# Tuning a nanobody against an MtrR-family regulator

The target is an HTH-type transcriptional regulator of the MtrR family from Desulfobacteraceae; the sequence shown may be one domain of it.

Target sequence: MSKKNDILRSAITLFADRGFQDASMTEVARMGGVSGATVFYHFKSKETLFLTALETVKDGIIEEFDAYLDQHEFASGIDLVEGIISFYLYLAGSMEEWFLLLHSHYPYKLALVNKECRSHLEKIYNSLVDIFERAVALGRKDGSILADDTRKTALVIFSMVDGVVRFKIYNLYDTGALYMDLINSCRKILKYKT

Starting nanobody sequence: QVQLVESGGGPVEAGGSLRLSCAASGRGLKLYNFAWFRQAPGKEREFLSVLYGATGYTSIADSVKGRFTMSRDPAKITVYLQMNGLKPEDTAVYYCAALRSYSDDDDSDEDVYDDWGQGTQVTVSS

Co-folded model of the target and the binder:
């Protein structure tokens, strides 16, 4: 197991718990069982470590989806979209640290003034949206989805699902009670012909 | 990225049958669509069929509908093209292709496919 991966695992936990400003590189090193010099060898700054931790979370989500999709069969594209929605919500509950990090304020604030950060964040979200988009495209090809624009439809579905995830991880509303309403609304959007 | 290796081509008499195989390797194969194309001498590459990895849904080109069938094995690492009622005009190099990303692009368009096999020759004698 590489020292870099130990550092990243610790960083995800620490950033999810304390946010960007209150986490320290020294505490990340201690939690990861490495020296501070080792952390700086791999990551030039706390900003770089944080953005790499986000990338690591994105890669983990994609790996979980690959495993999920390899283990399940779907009758059509619309059923696949529903399965993807359900699994995304499941992951948000089972891997809360990942979604706390993904929804943390710092990268969005930095993206307003830092073009490189904005590009990095866009690539992360494009990878997540692509999971939904591919399923929408399939549903349009097999006739189970009637929506006119694959990309825009996927973005709307993702936005609705991600909004429910935000409520869930911050305990704002009873999101369990919203599940069937979310699914039904998404199916209506997917079946709506304009 | 996926790697694709075709096999099963060769000579066959008119009216005969042949099954082509395409062995796929890589990660996330369920997120890929797999297609068969062919190219006859002096002609442009022709779309034959596509199989959607996530659902197993298949679409067959009108020109070979009723004679050709696309399928995959239970392990989902090999896709097949079953060709029945073969005619001399089916003589071509047959290619397997994979599309990693979706868009509104036409999946019968060869230009949207990222990964290609080496091809396998099918020769139908009269």

Every structure and every effect below is computed, not measured: each effect rests on how a structure prediction model scored the interface. Residues are numbered sequentially along each chain shown.

## Y52, L31 and the CDR3 arm on the target's helices

Step 1 made one mutation in CDR2, Y52L. Computed binding went down sharply, so the starting design stayed the current lead. Y52 had lain against the target's L138 and K141, and with leucine the model could no longer place the nanobody reliably. Leucine is greasy enough for L138 but has no aromatic ring, and that missing ring is a plausible reason for the drop.

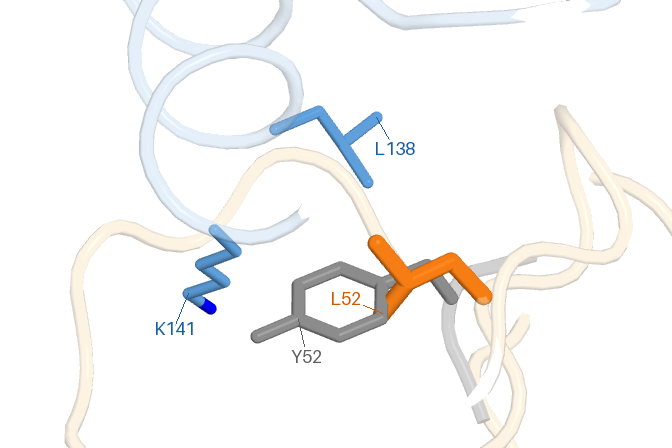
Y52L beside the target's L138 and K141, with the old side chain in gray, the new one in orange and the target's residues in blue. Here and below, any dashes link polar atoms that lie close in one sampled model; only those that persist from model to model count as bonds in the text.

Step 2 combined L31Y in CDR1 with Y102L and D104E in CDR3. Computed binding fell a long way, and the current lead did not change. Before the change, L31 packed against the target's D66 and L69, Y102 covered R134, A137 and L138, and D104 formed a salt bridge with R140 and a hydrogen bond to T150. No trustworthy placement came back for the variant. Y102L removed an aromatic ring, which may have hurt, but the three mutations cannot be separated here.

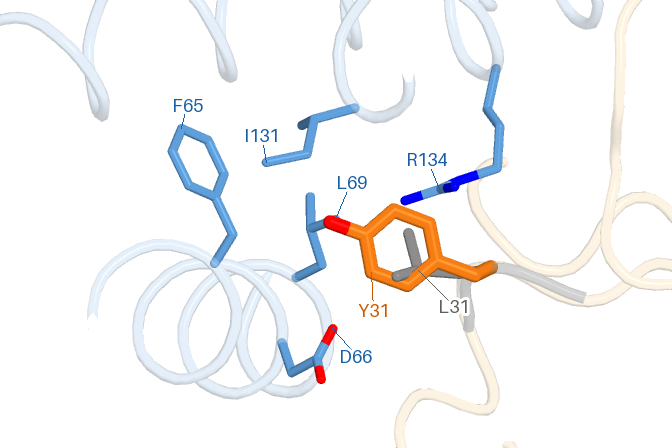
L31Y near the target's F65, D66, L69, I131 and R134.

Step 3 tested R100M in CDR3. Down went computed binding again, by a large margin, and the starting design remained the lead. The size of the drop is hard to read from the contacts, because R100 only grazed the target's R134. Methionine removes a positive charge, yet the model showed no partner for that charge at this stage, so the cause stays open.

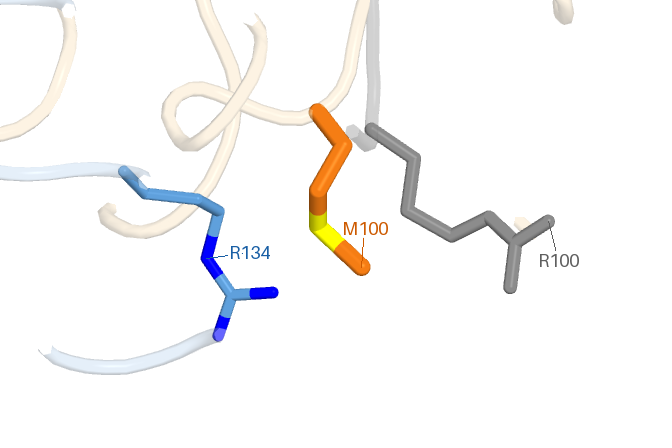
R100M laid onto the earlier design's pose, near the target's R134.

## CDR2 beside the F74 to S76 loop

Step 4 changed A54P and T55S in CDR2 together with D104E in CDR3. Computed binding dropped steeply, leaving the lead as it was. T55 had packed on the target's F74, S76 and L138, while A54 made only light contact with F74, L80 and L138. D104 held its salt bridge with R140 and its hydrogen bond to T150. The variant had no dependable pose. Proline stiffens a loop, which may have disturbed CDR2, but any of the three could be responsible.

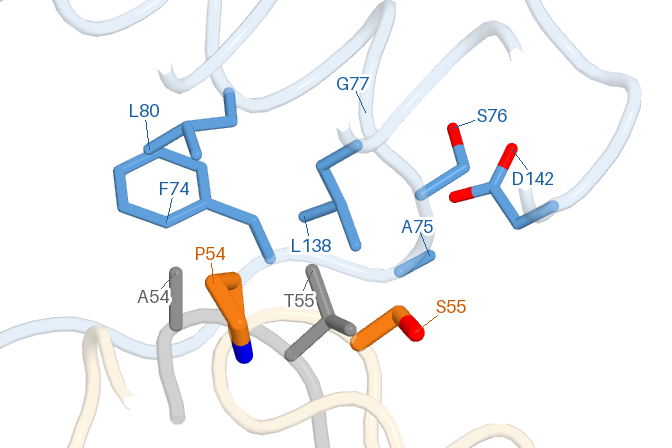
T55S and A54P near the target's F74, A75, S76, G77, L80, L138 and D142.

Step 5 joined Y52E in CDR2 to S103P and D107E in CDR3. The result was another large fall in computed binding, and the lead was kept. Y52 had packed on the target's L138 and K141, D107 had paired with K141 through a salt bridge, and S103 had merely brushed A137. The new placement was too uncertain to compare. Glutamate could in principle attract K141, but it is a poor match for greasy L138, a likely part of the cost. The shares of the other two mutations are unknown.

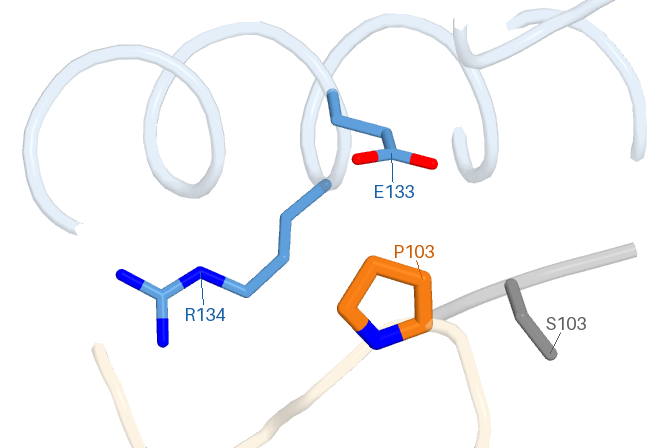
S103P near the target's E133 and R134.

Step 6 put a much larger side chain into CDR2 with T55W. Computed binding went down sharply, and the current lead stood. T55 had fitted against the target's F74, S76 and L138; with tryptophan, the model lost its grip on where the nanobody sits. Tryptophan's bulk is the likeliest problem at a position where a small side chain already made close contact.

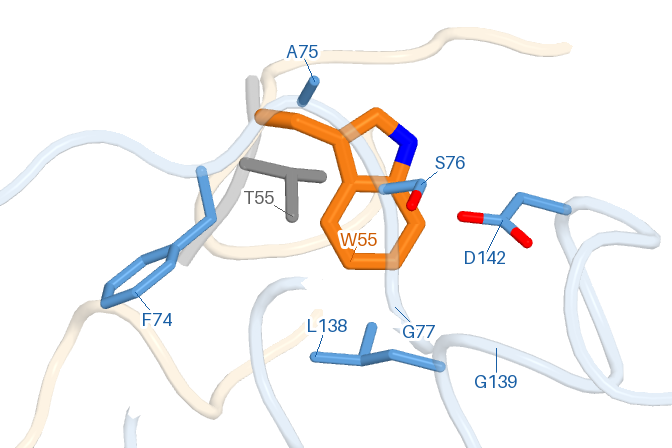
T55W near the target's F74, A75, S76, G77, L138, G139 and D142.

Step 7 went the other way in size at the same CDR2 position, with T55S alone. Here too computed binding fell far, and the lead was unchanged. Serine keeps threonine's hydroxyl but lacks its methyl group, so it has less to offer the target's F74 and L138. That small loss is a reasonable inference for the direction of the change, though its size is surprising, and no reliable pose was available to explain it. The result also shows that T55S alone was enough for a large drop, without the other mutations of step 4.

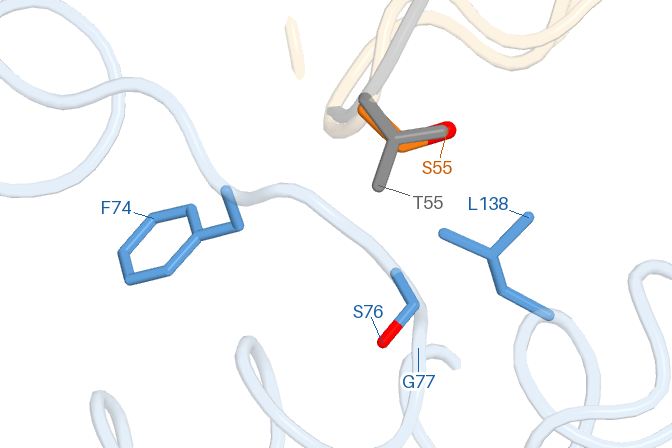
T55S laid onto the earlier design's pose, near the target's F74, S76, G77 and L138.

## CDR1 around L69 and D70

Step 8 brought together L31G in CDR1, Y57K in CDR2 and Y102Q in CDR3. Computed binding went down, clearly but less severely than in the steps before, and the lead held. L31 had packed on the target's D66 and L69, Y57 on D142, and Y102 on R134, A137 and L138. Lysine at 57 might have been expected to suit the acidic D142. L31G and Y102Q, however, both gave up nonpolar surface, which may have outweighed any such gain. With no confident placement, the balance cannot be checked.

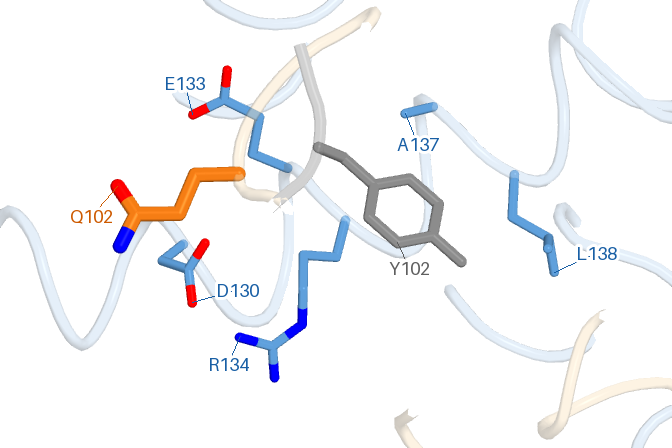
Y102Q near the target's D130, E133, R134, A137 and L138.

Step 9 shortened a CDR1 side chain with K30S. Computed binding went down, and the starting design was still the one to beat. K30's side chain had made a hydrogen bond to the backbone of the target's D70 and packed against that residue. Serine is shorter and uncharged, so it probably cannot replace lysine's reach or its attraction to an acidic neighbor. The model offered no firm pose for the variant.

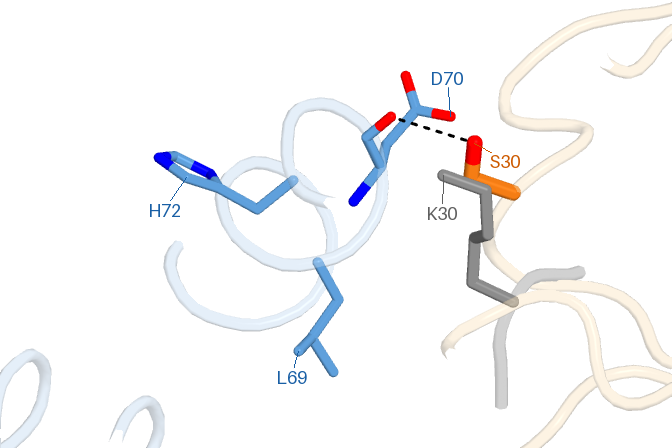
K30S near the target's L69, D70 and H72.

Step 10 tried K30H at the same place. This time computed binding went down by a large amount, and the lead was kept. Histidine can form hydrogen bonds, but it is shorter than lysine and mostly uncharged at neutral pH. The same inference therefore fits both replacements: this spot near D70 favors a long, positively charged side chain. Why histidine scored worse than serine is not clear, since neither variant was placed with confidence.

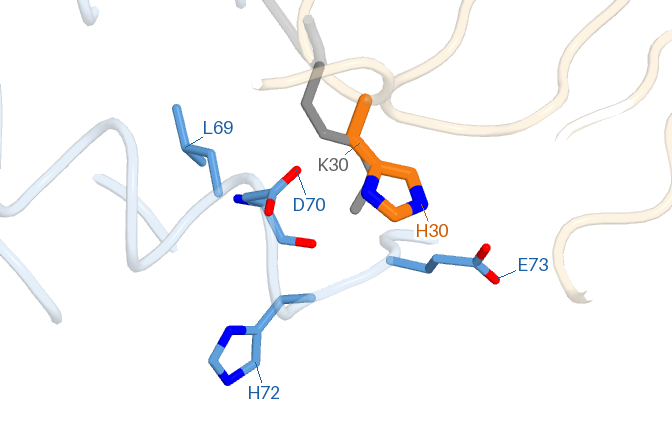
K30H near the target's L69, D70, H72 and E73.

## The CDR3 tip by E133 and R134

Step 11 made a single CDR3 mutation, S103V. Computed binding went up, and the S103V design became the current lead. S103 had only skimmed the target's A137, whereas V103 packed on E133. Nearby, the backbone of S101 gained a hydrogen bond to R134, while D104 lost its salt bridge with R140. Valine's larger nonpolar side chain probably fills space that serine left open, and that gain seems to have outweighed the lost charge pair.

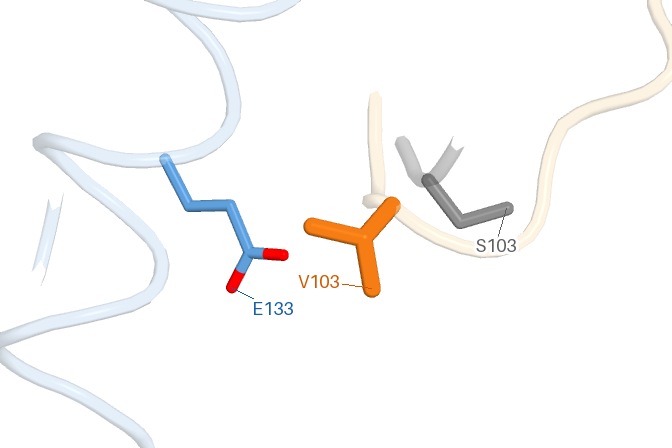
S103V beside the target's E133.

Step 12 built on that design with S101R, also in CDR3. Computed binding rose again, and this variant took over as the current lead. The direct contacts do not explain it: S101 had packed on the target's R134 and hydrogen bonded to it through its backbone, while R101 barely met that residue, which carries the same charge. Elsewhere, K30 now packed on the target's E73 and Y102 on A137. Those contacts may account for some of the rise.

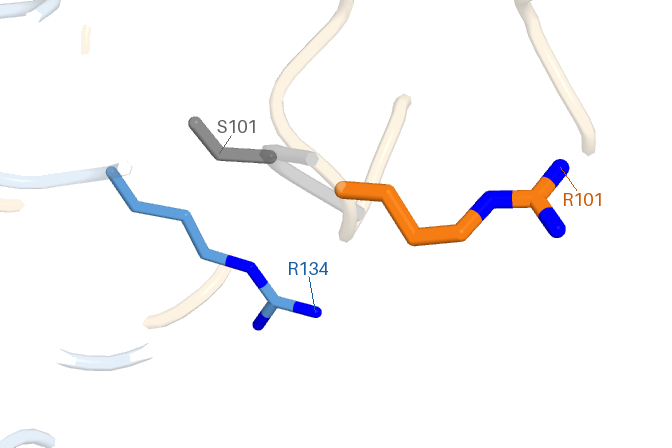
S101R beside the target's R134.

## CDR3 and the K141 side

Step 13 combined G28A in CDR1 with D104E and D107V in CDR3. Computed binding fell heavily, and the lead remained the S103V, S101R design. D107 had formed a salt bridge with the target's K141, while G28 and D104 touched D70 and T150 only lightly. Valine cannot form that salt bridge, which may have contributed, but the three changes came as a set and the model gave no usable pose.

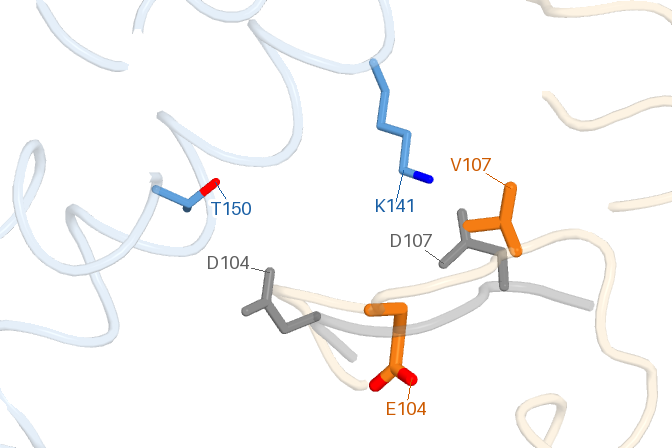
D104E and D107V near the target's K141 and T150.

Step 14 grouped G28H in CDR1, Y57E in CDR2 and R100H in CDR3. Computed binding went down sharply, so the lead stayed put. In that lead, Y57 packed on the target's K141 and D142 and its side chain hydrogen bonded to the backbone of K141. R100 now had a salt bridge with D66, and G28 lightly touched D70. Y57E places a negative charge near acidic D142, a plausible source of repulsion, though R100H also weakened a positive charge facing D66. The variant's own contacts could not be resolved.

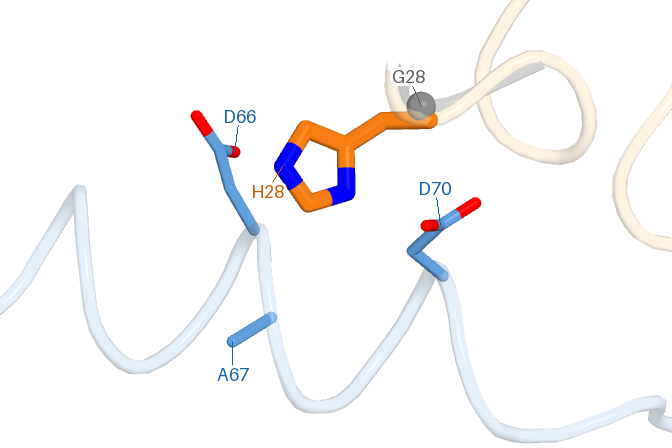
G28H laid onto the earlier design's pose, near the target's D66, A67 and D70.

Step 15 tested D107V by itself. Computed binding again took a large fall, and the lead was unchanged. On this background, the loss of the negative charge that had paired with the target's K141 is the simplest explanation, although the variant had no reliable pose to confirm it. D107V alone was therefore enough for a large drop in this lead.

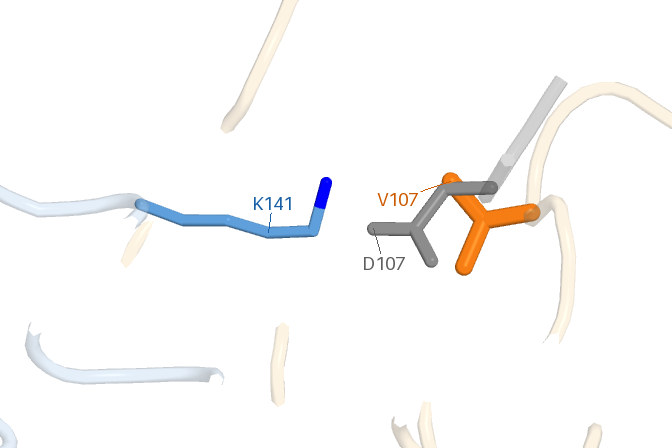
D107V beside the target's K141.

Step 16 placed the same D107V alongside N33A in CDR1 and Y102F in CDR3. Computed binding went up by a large margin, and the triple mutant became the current lead. V107 only grazed the target's K141, so the salt bridge was gone here too. F102 packed on R134, A137 and L138, where Y102 had packed on A137 and K141. K30's side chain now hydrogen bonded to the backbone of L69 and H72, although K30 lost its backbone hydrogen bond to D70 and its packing on E73, and L31 no longer packed on D66. Position 33 had no steady target contact before or after. Phenylalanine's less polar ring may suit A137 and L138 better, but no variant isolates it, and the contacts do not show why D107V was tolerated in this company.

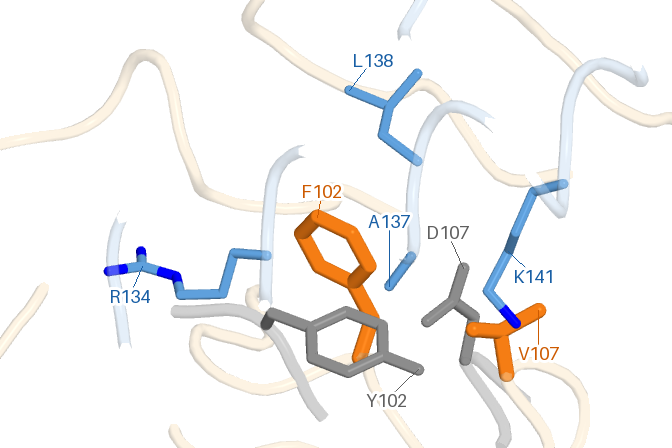
Y102F and D107V near the target's R134, A137, L138 and K141.

## V103, A54 and their neighbors

Step 17 changed G28S and Y32W in CDR1 and V103H in CDR3. Computed binding dropped far, and the step 16 design stayed in the lead. This variant did have contacts to compare. S28 gained a hydrogen bond to the target's D66 and packed on it, and D104 gained a hydrogen bond to T150. H103 hydrogen bonded to E133 and packed there, but gave up V103's packing on R134, A137 and T150. W32 lost even the light touch Y32 had on R134. R100 lost its salt bridge with D130 and its packing on R134, and L31 its backbone hydrogen bond to R134. New polar contacts apparently did not repay these losses; which mutation set them off is unknown.

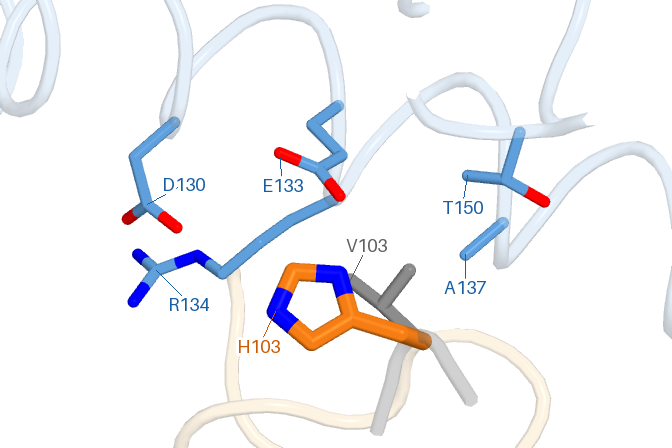
V103H near the target's D130, E133, R134, A137 and T150.

Step 18 combined A54L in CDR2 with D105Y and V107G in CDR3. Computed binding went down by a large amount, and the lead did not move. A54 had packed on the target's L80, while D105 and V107 each lightly touched K141. Leucine matches L80 in polarity, but its extra bulk may not fit where alanine was already in contact. D105Y and V107G could equally have contributed, and no firm placement was found.

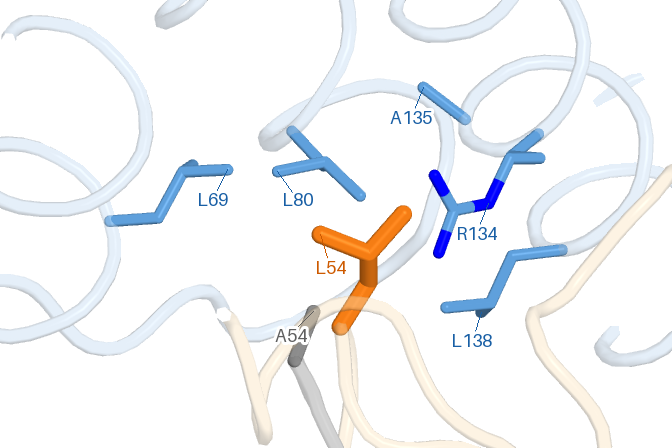
A54L laid onto the earlier design's pose, near the target's L69, L80, R134, A135 and L138.

The best design overall was therefore the one from step 16. It carries N33A, S101R, Y102F, S103V and D107V, and its computed binding is far above that of the starting nanobody.

Final nanobody sequence: QVQLVESGGGPVEAGGSLRLSCAASGRGLKLYAFAWFRQAPGKEREFLSVLYGATGYTSIADSVKGRFTMSRDPAKITVYLQMNGLKPEDTAVYYCAALRRFVDDDVSDEDVYDDWGQGTQVTVSS

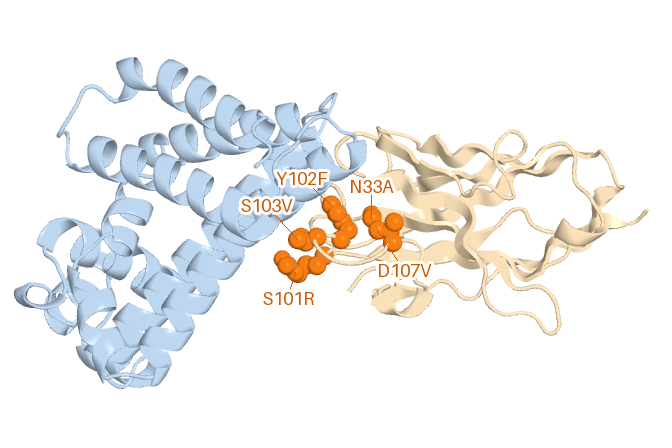
The whole final complex, with the target in pale blue, the nanobody in pale orange and the side chains that differ from the start as orange spheres.

## What this target wants from a binder

The predictions favor a nonpolar and aromatic core flanked by positive charges. In CDR2, they favor keeping Y52 against the target's L138 and K141: leucine alone cost a great deal, and glutamate failed in company. T55 looks finely sized for F74, A75, S76 and L138, since both serine and tryptophan alone brought large drops. A54 and Y57 are best left alone, though their replacements were only tried in groups.

In CDR1, position 30 calls for lysine, whose side chain reaches the backbone of L69 and H72 in the final model; serine and histidine each fell short. L31 packs on L69, I131 and R134, and neither tyrosine nor glycine helped there, again only in combinations. R27 forms a salt bridge with D66 but was never varied.

In CDR3, valine at 103 is favored over serine, and packs on E133, R134, A137 and T150. Proline and histidine there appeared only in losing groups. Arginine at 101 raised computed binding, and in the final model it pairs with the acidic D130 and E133. R100 also pairs with D130, and losing it to methionine was costly. An aromatic side chain at 102 seems to suit R134, A137 and L138, with phenylalanine present in the best design, but its own effect was never separated.

Position 107 carries a warning about context: D107V was harmful alone yet part of the largest gain. What to avoid is clearer: bulk or trimming at T55, loss of the ring at Y52, and loss of the positive charge at K30 or R100. D104E is also a doubtful choice, having appeared only in groups that lowered computed binding.